Client: The target is an HTH araC/xylS-type domain-containing protein from Paenibacillus: MPASASELAGRLAASIEALVLHAGEADADAAKRGIEQLAQRLGYTAAHCSRVFQSAYGMSPRQYLSMVKLRQAKLLLMDSELSVEQVAVRLGYHDVSQFSKQFKRWTNLSPSAYRQLSF

The starting minibinder is: SPIRKFKTVDEVEEFFRKSPGALQMVLESLKAGPDAEQRAIQFFKILLGENPEDIELFKQYIERLKQ

Backbone model:
């Protein structure tokens, strides 16, 4: 059991980051499910965990997941060895079209255009 | 120094008008309790870099959103 609200928030953030970095989750509700699963294991309500997370990080778990995905997308697009499709798959998108639409919603640029400006 | 992307607050507004996912993130951050502006700025830095002039324009844009 975490000893403090700060420790709980850190474990929740780590769970969300693992969904992006290891499981390739693109689902908009993945952060919510991660919170629910960790809360259940620790004997807390999901609502409590979400409030603790919000207080510590200043954003919802869903917003945090989106931010982690955006950061990871930018890093992966800088790797010239990866195609845009491979970047999409690593981030858990079903196809490049889905990834491109979301990336444009964040950046106003297609992934290919973003890559061109970075080189 | 990070590359400057914006010359005016209007250009910042135009960016967010064209980037509805980014705008949604900013608006949600501004609703999120104490220090909401600082957290919106952190999101801006991740999205658009850390150029101080761009950040200052973004702060002015935030004031427009609060009106």
């Amino acid at each position: 059991m975490p000893a403090s609200a700060s420790e709980l928030a850190g474990r929740l953030a780590a769970s969300i980051e693992a969904l992006v970095l290891h499981a390739g989750e693109a689902d908009a509700d993945a952060a919510k499910r991660g919170i629910e699963q960790l809360a259940q294991r620790l004997g807390y309500t999901a609502a409590h965990c979400s409030r603790v997370f919000q207080s510590a990080y200043g954003m919802s778990p869903r917003q945090y997941l989106s931010m982690v995905k955006l950061r990871q997308a930018k890093l992966l697009l800088m790797d010239s060895e990866l195609s845009v499709e491979q970047v999409a798959v690593r981030l858990g998108y079903h196809d490049v079209s889905q990834f491109s639409k979301q990336f444009k919603r964040w950046t106003n640029l297609s992934p290919s255009a973003y890559r061109q400006l970075s080189f | 120094s990070p590359i400057r992307k914006f010359k005016t607050v209007d250009e910042v507004e135009e960016f967010f008008r064209k980037s509805p996912g980014a705008l949604q993130m900013v608006l949600e951050s501004l609703k999120a309790g104490p220090d909401a502006e600082q957290r919106a700025i952190q999101f801006f830095k991740i999205l658009l870099g850390e150029n101080p002039e761009d950040i200052e324009l973004f702060k002015q844009y935030i004031e427009r959103l609060k009106q």

Consultant: Every structure and effect on binding here is a computed prediction, presumably a reasonable guess, and none is a measurement.

Client: What do the binder mutations A22E in helix 2 and R39N in helix 3 do together?

Consultant: Computed binding goes down, so the starting design remains the baseline. Binder Ala22 lies against target Trp106, while binder Arg39 hydrogen-bonds to the backbone of target Gly58. The mutant cannot be placed reliably on the target. A charged glutamate may sit badly beside the tryptophan, but either mutation could be responsible.

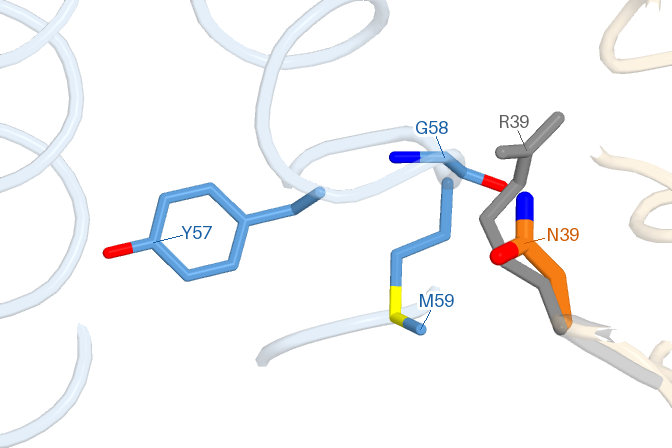
R39N is overlaid on the baseline pose, with the old side chain gray, the new one orange, and target Tyr57, Gly58 and Met59 blue. Only one of the repeated predictions is pictured each time, with dashes for its possible hydrogen bonds; the description keeps to bonds found in a majority of the models.

Client: What about S19D with R39K?

Consultant: This is a poorer predicted binder, and neither mutation is kept. Binder Ser19, in a loop, only grazes the target from Arg105 to Asn108. Lysine preserves the charge of binder Arg39, though with different hydrogen-bonding geometry. No dependable complex emerges, so the contacts leave the cause open.

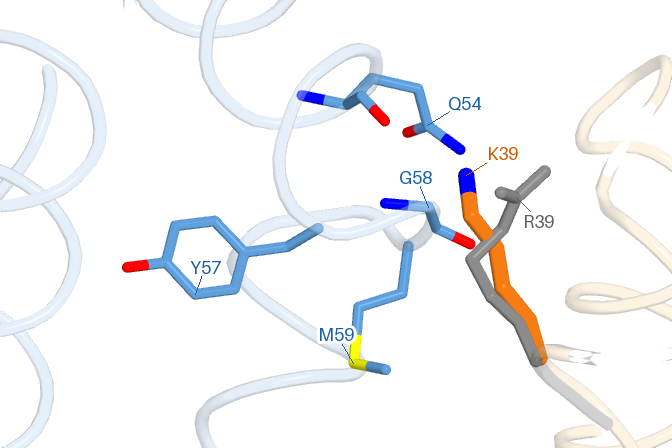
R39K is laid onto the baseline pose near target Gln54, Tyr57, Gly58 and Met59.

Client: How does G21D, in helix 2, fare alone?

Consultant: Predicted binding is stronger, and this design becomes the baseline. Binder Gly21 offers a backbone hydrogen bond to target Arg105. Aspartate keeps it, forms a salt bridge with that arginine, hydrogen-bonds to target Gln102, and rests against Arg105 and Trp106. The gain probably comes from putting a side chain on a surface that glycine leaves uncovered.

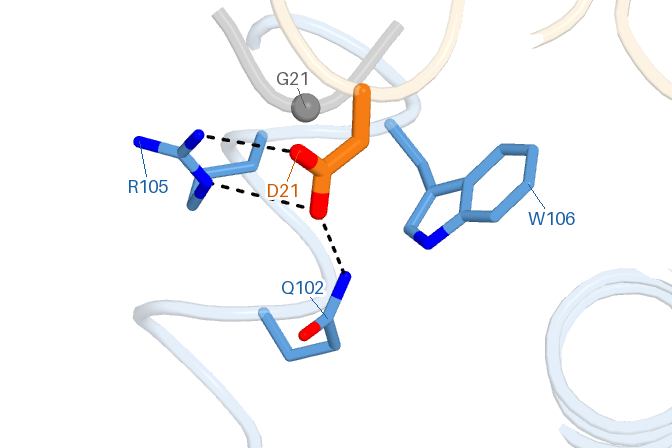
G21D is shown with target Gln102, Arg105 and Trp106.

Client: And F15T, in helix 1?

Consultant: Computed binding goes down sharply, so the baseline keeps Phe15. Its ring leans on target Thr107, whereas the threonine design has no trustworthy bound arrangement. The lost contact need not be the cause: threonine branches close to the backbone and may unsettle the helix.

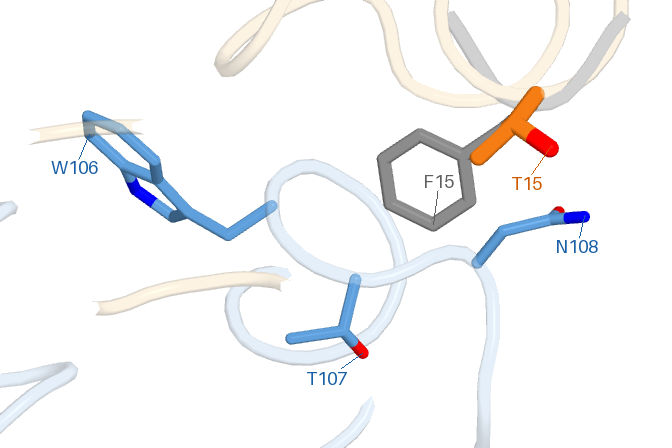
F15T appears beside target Trp106, Thr107 and Asn108.

Client: What happens with I3L and D35P?

Consultant: Predicted binding is about the same, and the baseline stands. Binder position 3 is in a loop and position 35 is in helix 3. Neither has a consistent contact with the target before or after mutation, which fits the lack of effect.

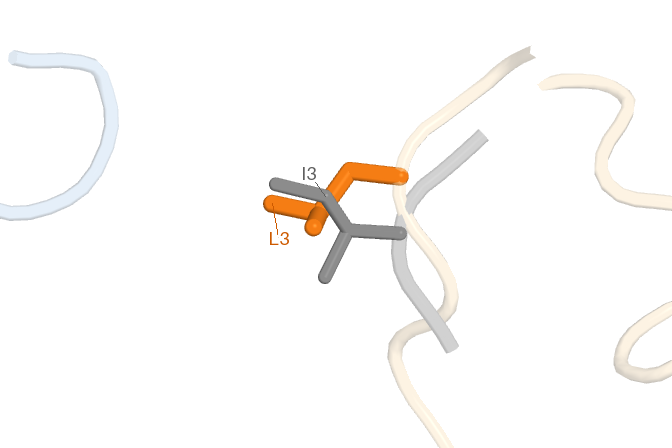
I3L is shown with no target residue near enough to draw.

Client: Suppose S29Q, in helix 2, is paired with R39G?

Consultant: That is a far better predicted binder, and both mutations enter the baseline. Binder Arg39 rests on target Tyr57 and Gly58, which glycine only brushes. Binder Gln29 skims target Gly58, as serine does, and also Met59 and Gln63. Elsewhere, binder Leu47 gains packing against target Leu70 and Thr107. Removing the bulky arginine may let helix 3 settle better, although the two mutations' contributions cannot be separated.

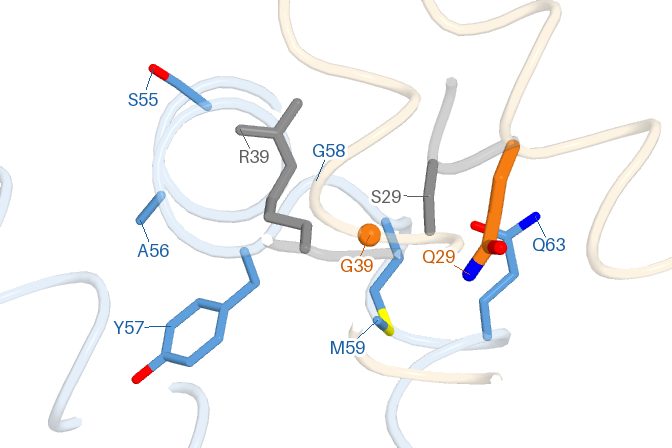
R39G and S29Q are shown near target Tyr57, Gly58, Met59 and Gln63.

Client: How about A22D and E28L, both in helix 2?

Consultant: Predicted binding is much weaker, and the pair is dropped. In the baseline, binder Ala22 sits against target Trp106 and binder Glu28 forms a salt bridge with target Arg62. The mutant's placement is uncertain. Leucine cannot make that bridge, and aspartate brings charge to a seemingly snug spot, so both may hurt.

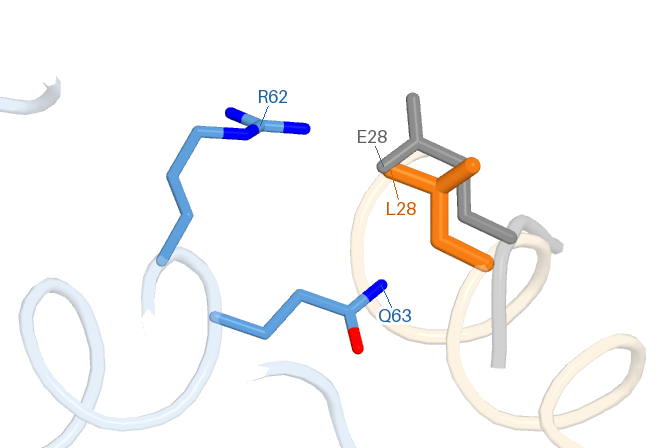
E28L is superimposed on the baseline pose beside target Arg62 and Gln63.

Client: What do M25F and Q29N do in that same helix?

Consultant: Computed binding goes up, making this the new baseline. Binder Met25 contacts target Gln63 and Trp106; phenylalanine retains both, reaches target Met59, and hydrogen-bonds through its backbone to Gln63. Binder Asn29 replaces glutamine's glancing contacts with a hydrogen bond to the backbone of target Gly58. A broad ring plausibly suits the largely nonpolar patch, and a shorter amide the loop, but neither can take sole credit.

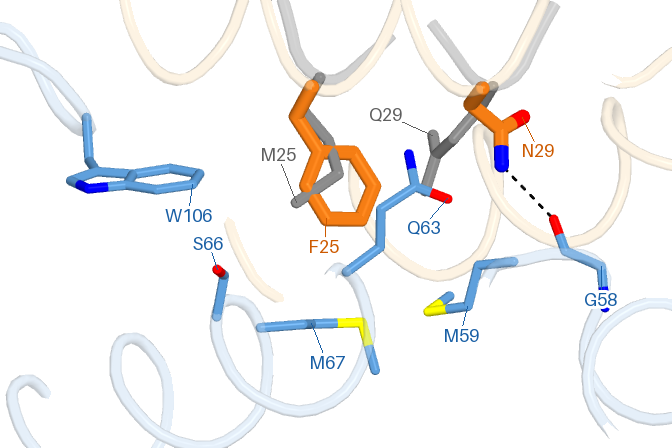
M25F and Q29N appear with target Gly58, Met59, Gln63 and Trp106.

Client: What is the effect of A22N by itself?

Consultant: The design is far inferior by the score, so binder Ala22 stays. Asparagine trades alanine's packing on target Trp106 for a hydrogen bond to its backbone. Binder Ile46 and Leu47 gain contacts with target Leu70 and Trp106, respectively, but binder Phe15, Lys18 and Pro20 lose theirs with target Thr107, Asn108 and Arg105. The larger side chain seems to tip the binder away from that stretch.

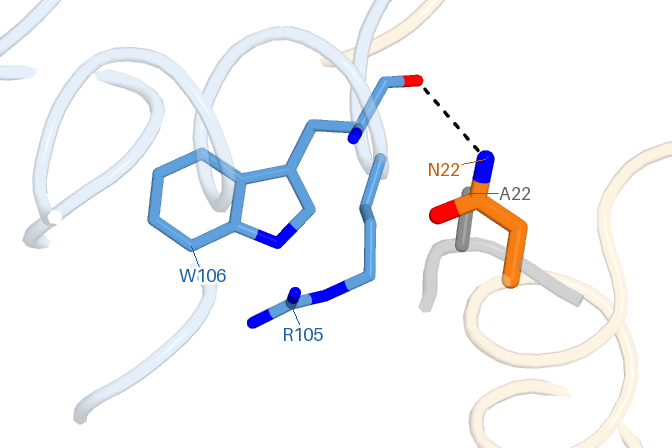
A22N is shown next to target Arg105 and Trp106.

Client: And F43Q, in helix 3?

Consultant: It is a much poorer predicted binder and is set aside. Binder Phe43 lies against target Met67 and Trp106, and with glutamine the prediction settles on no convincing complex. A polar amide is probably a poor substitute for a ring among these hydrophobic neighbours.

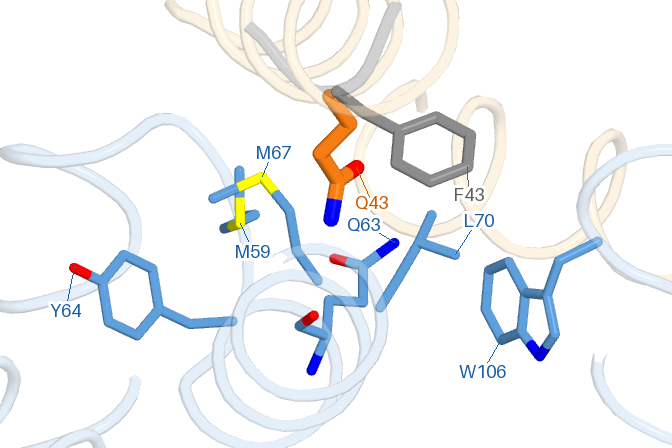
F43Q is overlaid on the baseline pose near target Met59, Met67, Leu70 and Trp106.

Client: What if E28N and N29E swap those neighbouring side chains?

Consultant: Computed binding goes down steeply, leaving the baseline in place. Binder Glu28 pairs with target Arg62, and binder Asn29 bonds to the backbone of target Gly58. The swapped design has no reliable placement. Position evidently matters: asparagine cannot form the salt bridge, and glutamate lacks the amide's hydrogen-bond donor.

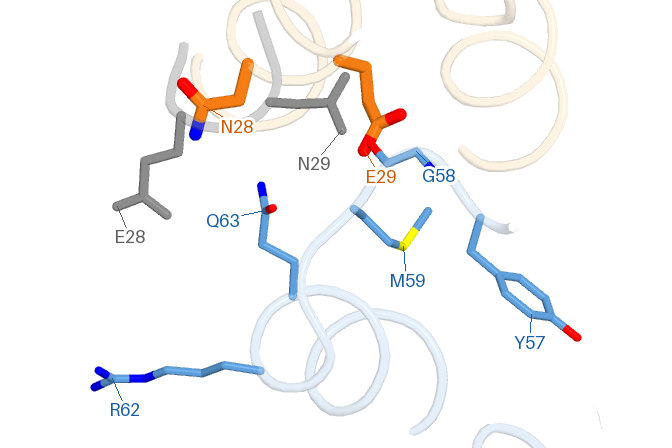
E28N and N29E are shown with target Gly58, Met59, Arg62 and Gln63.

Client: How does F25H compare?

Consultant: Predicted binding is weaker, so binder Phe25 is retained. Histidine preserves the packing and backbone hydrogen bond with target Gln63 but loses the packing against target Met59 and Trp106. Its smaller, more polar ring presumably covers that patch less well.

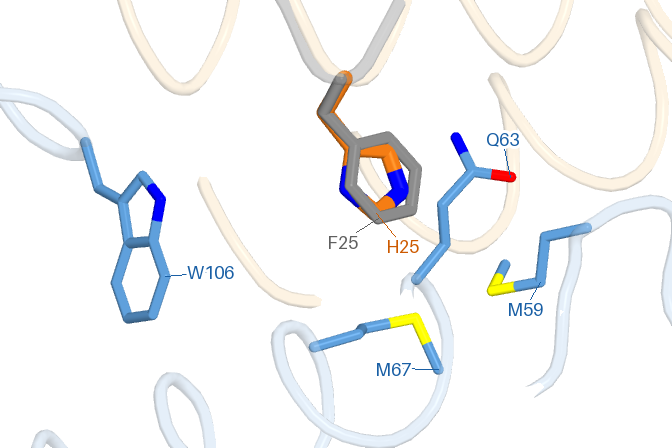
F25H appears among target Met59, Gln63, Met67 and Trp106.

Client: What about F25T together with F43G?

Consultant: By the score this design is greatly inferior, and it goes no further. Binder Thr25 still meets target Met59 and Trp106 but loses Gln63. Binder Gly43 gives up target Met67 and Trp106, merely grazing Tyr57 through Met59. New hydrogen bonds, from binder Ser19 to the backbone of target Asn108 and from binder Glu28 to target Gln63, do not compensate. Losing both rings likely removes too much hydrophobic contact.

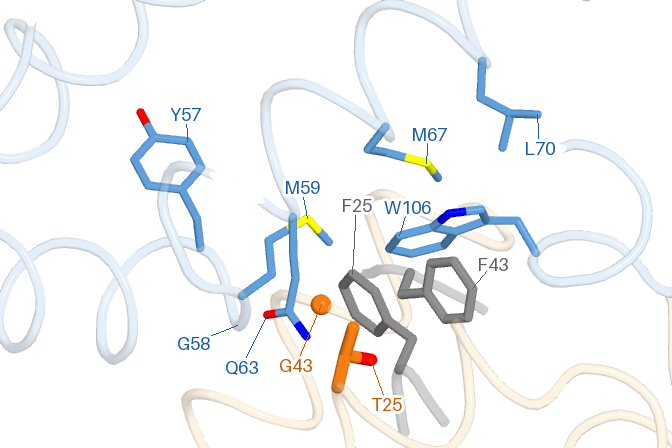
F25T and F43G are shown near target Met59, Gln63, Met67 and Trp106.

Client: What does A22L do?

Consultant: Computed binding goes down a long way, and the baseline holds. Alanine's methyl group fits against target Trp106, while the leucine design cannot be positioned with confidence. Since nonpolar leucine and polar asparagine both fare badly, size looks like the main constraint here.

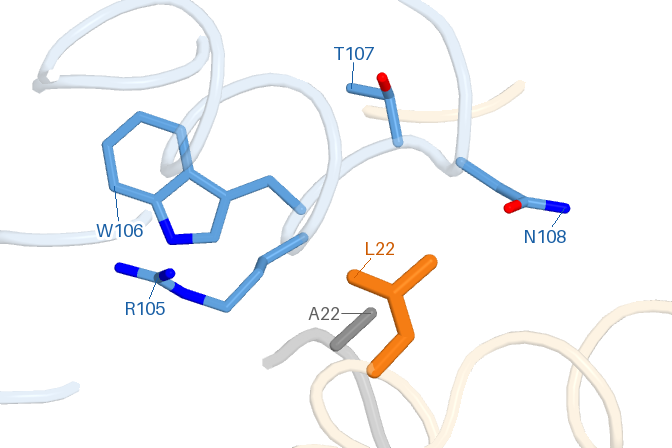
A22L is shown beside target Arg105, Trp106, Thr107 and Asn108.

Client: And D21Y?

Consultant: Predicted binding is essentially unchanged, so binder Asp21 stays. Tyrosine loses the salt bridge to target Arg105, but keeps the backbone hydrogen bond and the packing on target Arg105 and Trp106, and also lies against target Gln102. The charge therefore seems dispensable, perhaps because a wider contact surface makes up for it.

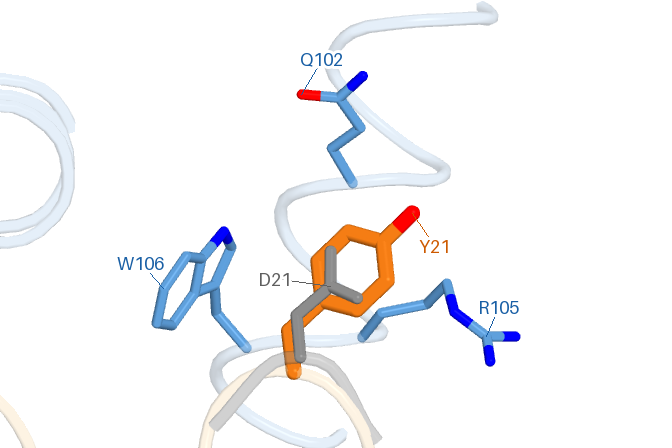
D21Y appears with target Gln102, Arg105 and Trp106.

Client: What comes of F15A?

Consultant: The design is about level by the score, and the baseline is kept. Alanine loses the phenylalanine's contact with target Thr107 and makes no lasting replacement, so that contact appears to matter little. Alanine favors helices, which fits the idea that threonine disturbs helix 1, though F15T is judged against an earlier baseline.

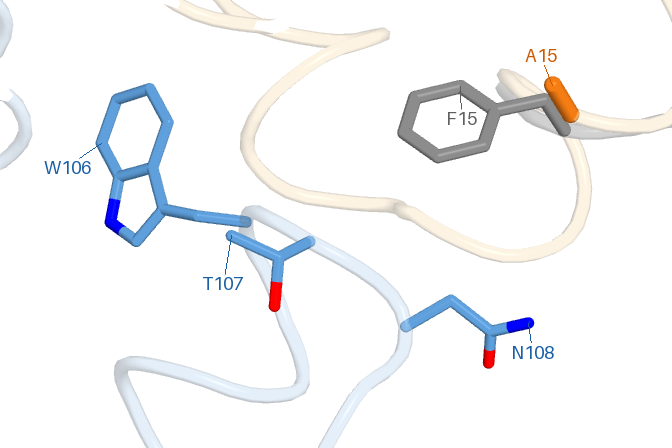
F15A is shown near target Trp106, Thr107 and Asn108.

Client: How about F15L, with A36Q in helix 3?

Consultant: Computed binding hardly moves, and neither mutation is adopted. Binder Leu15 only skims target Thr107 and Asn108. Where binder Ala36 just brushes target Gln54 and Gly58, glutamine packs against both and hydrogen-bonds to Gln54 and the backbone of target Met59. These additions bring no evident gain, possibly because such polar groups bond about as well to water.

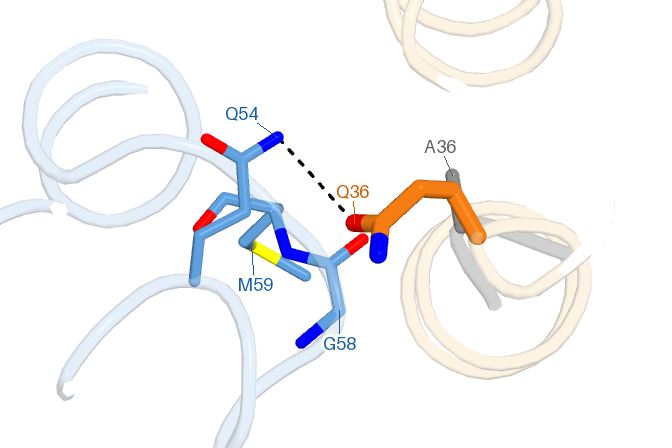
A36Q appears beside target Gln54, Gly58 and Met59.

Client: What happens with Q42L and L47F, both in helix 3?

Consultant: They give a far poorer predicted binder and are discarded. Binder Gln42 rests on target Met67, whereas leucine only grazes target Tyr57 and Met59. Binder Phe47 keeps leucine's contact with target Leu70 and its backbone hydrogen bond to target Lys74, while exchanging target Thr107 for Met67, Arg71 and Trp106. The bigger ring may shift the helix unfavorably, but the contacts do not establish which mutation is at fault.

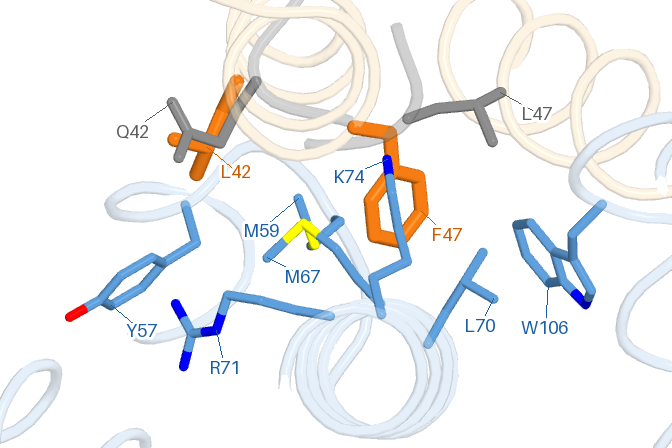
L47F and Q42L are shown with target Met59, Met67, Leu70, Arg71, Lys74 and Trp106.

Client: And F25E?

Consultant: Predicted binding is much weaker, so the baseline keeps Phe25. Glutamate forms a salt bridge with target Arg62 and hydrogen bonds with target Gln63, but abandons target Met59 and Trp106. Binder Asn29 switches its hydrogen bond from target Gly58 to Gln63, binder Ala22 gains a backbone bond to target Arg105, and binder Ile46 reaches target Leu70. Those gains apparently cannot replace the ring's hydrophobic packing.

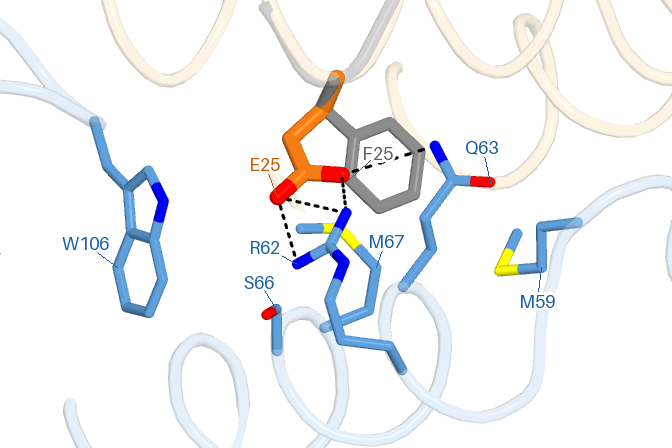
F25E appears among target Met59, Arg62, Gln63 and Trp106.

Client: Which design is best overall?

Consultant: The one carrying G21D, M25F, S29N and R39G relative to the start. It is a far better predicted binder than the starting design, and its interface is modelled with confidence.

Its sequence is: SPIRKFKTVDEVEEFFRKSPDALQFVLENLKAGPDAEQGAIQFFKILLGENPEDIELFKQYIERLKQ

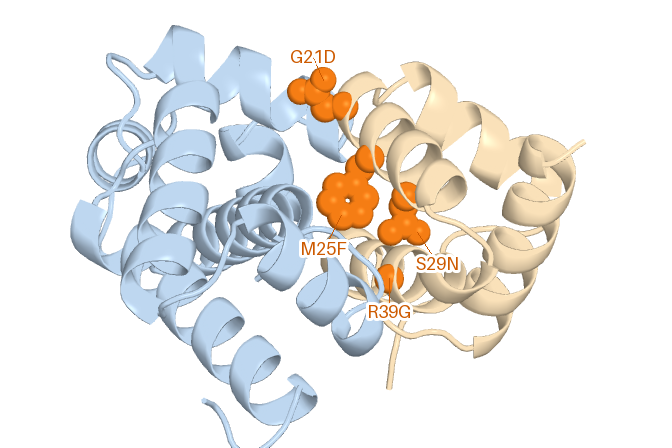
The whole final complex shows the target in pale blue and the binder in pale orange, with side chains that differ from the start as orange spheres.

Client: So what does this target want from a binder?

Consultant: The predictions favor a hydrophobic centre built from helices 2 and 3. Binder Phe25 covers target Met59, Gln63 and Trp106, binder Phe43 meets target Met67 and Trp106, and a small alanine at position 22 fits against that same tryptophan. Binder Gln42, Ile46 and Leu47 extend the interface across target Met67, Leu70, Arg71 and Thr107, with backbone hydrogen bonds from the latter two binder residues to target Lys74.

Around that centre, the favored design pairs binder Glu28 with target Arg62 and binder Asn29 with the backbone of target Gly58, and has glycine at position 39, although these choices are supported only by paired mutations. Position 21 does better with a side chain against target Arg105, and aspartate and tyrosine serve about equally.

For predicted binding, the things to avoid are enlarging binder Ala22, replacing the rings at 25 and 43 with smaller or polar residues, swapping residues 28 and 29, and combining Q42L with L47F. Position 15 tolerates alanine or leucine, but threonine is disfavored. Extra hydrogen bonds appear to be a poor trade whenever they cost the close packing around target Trp106.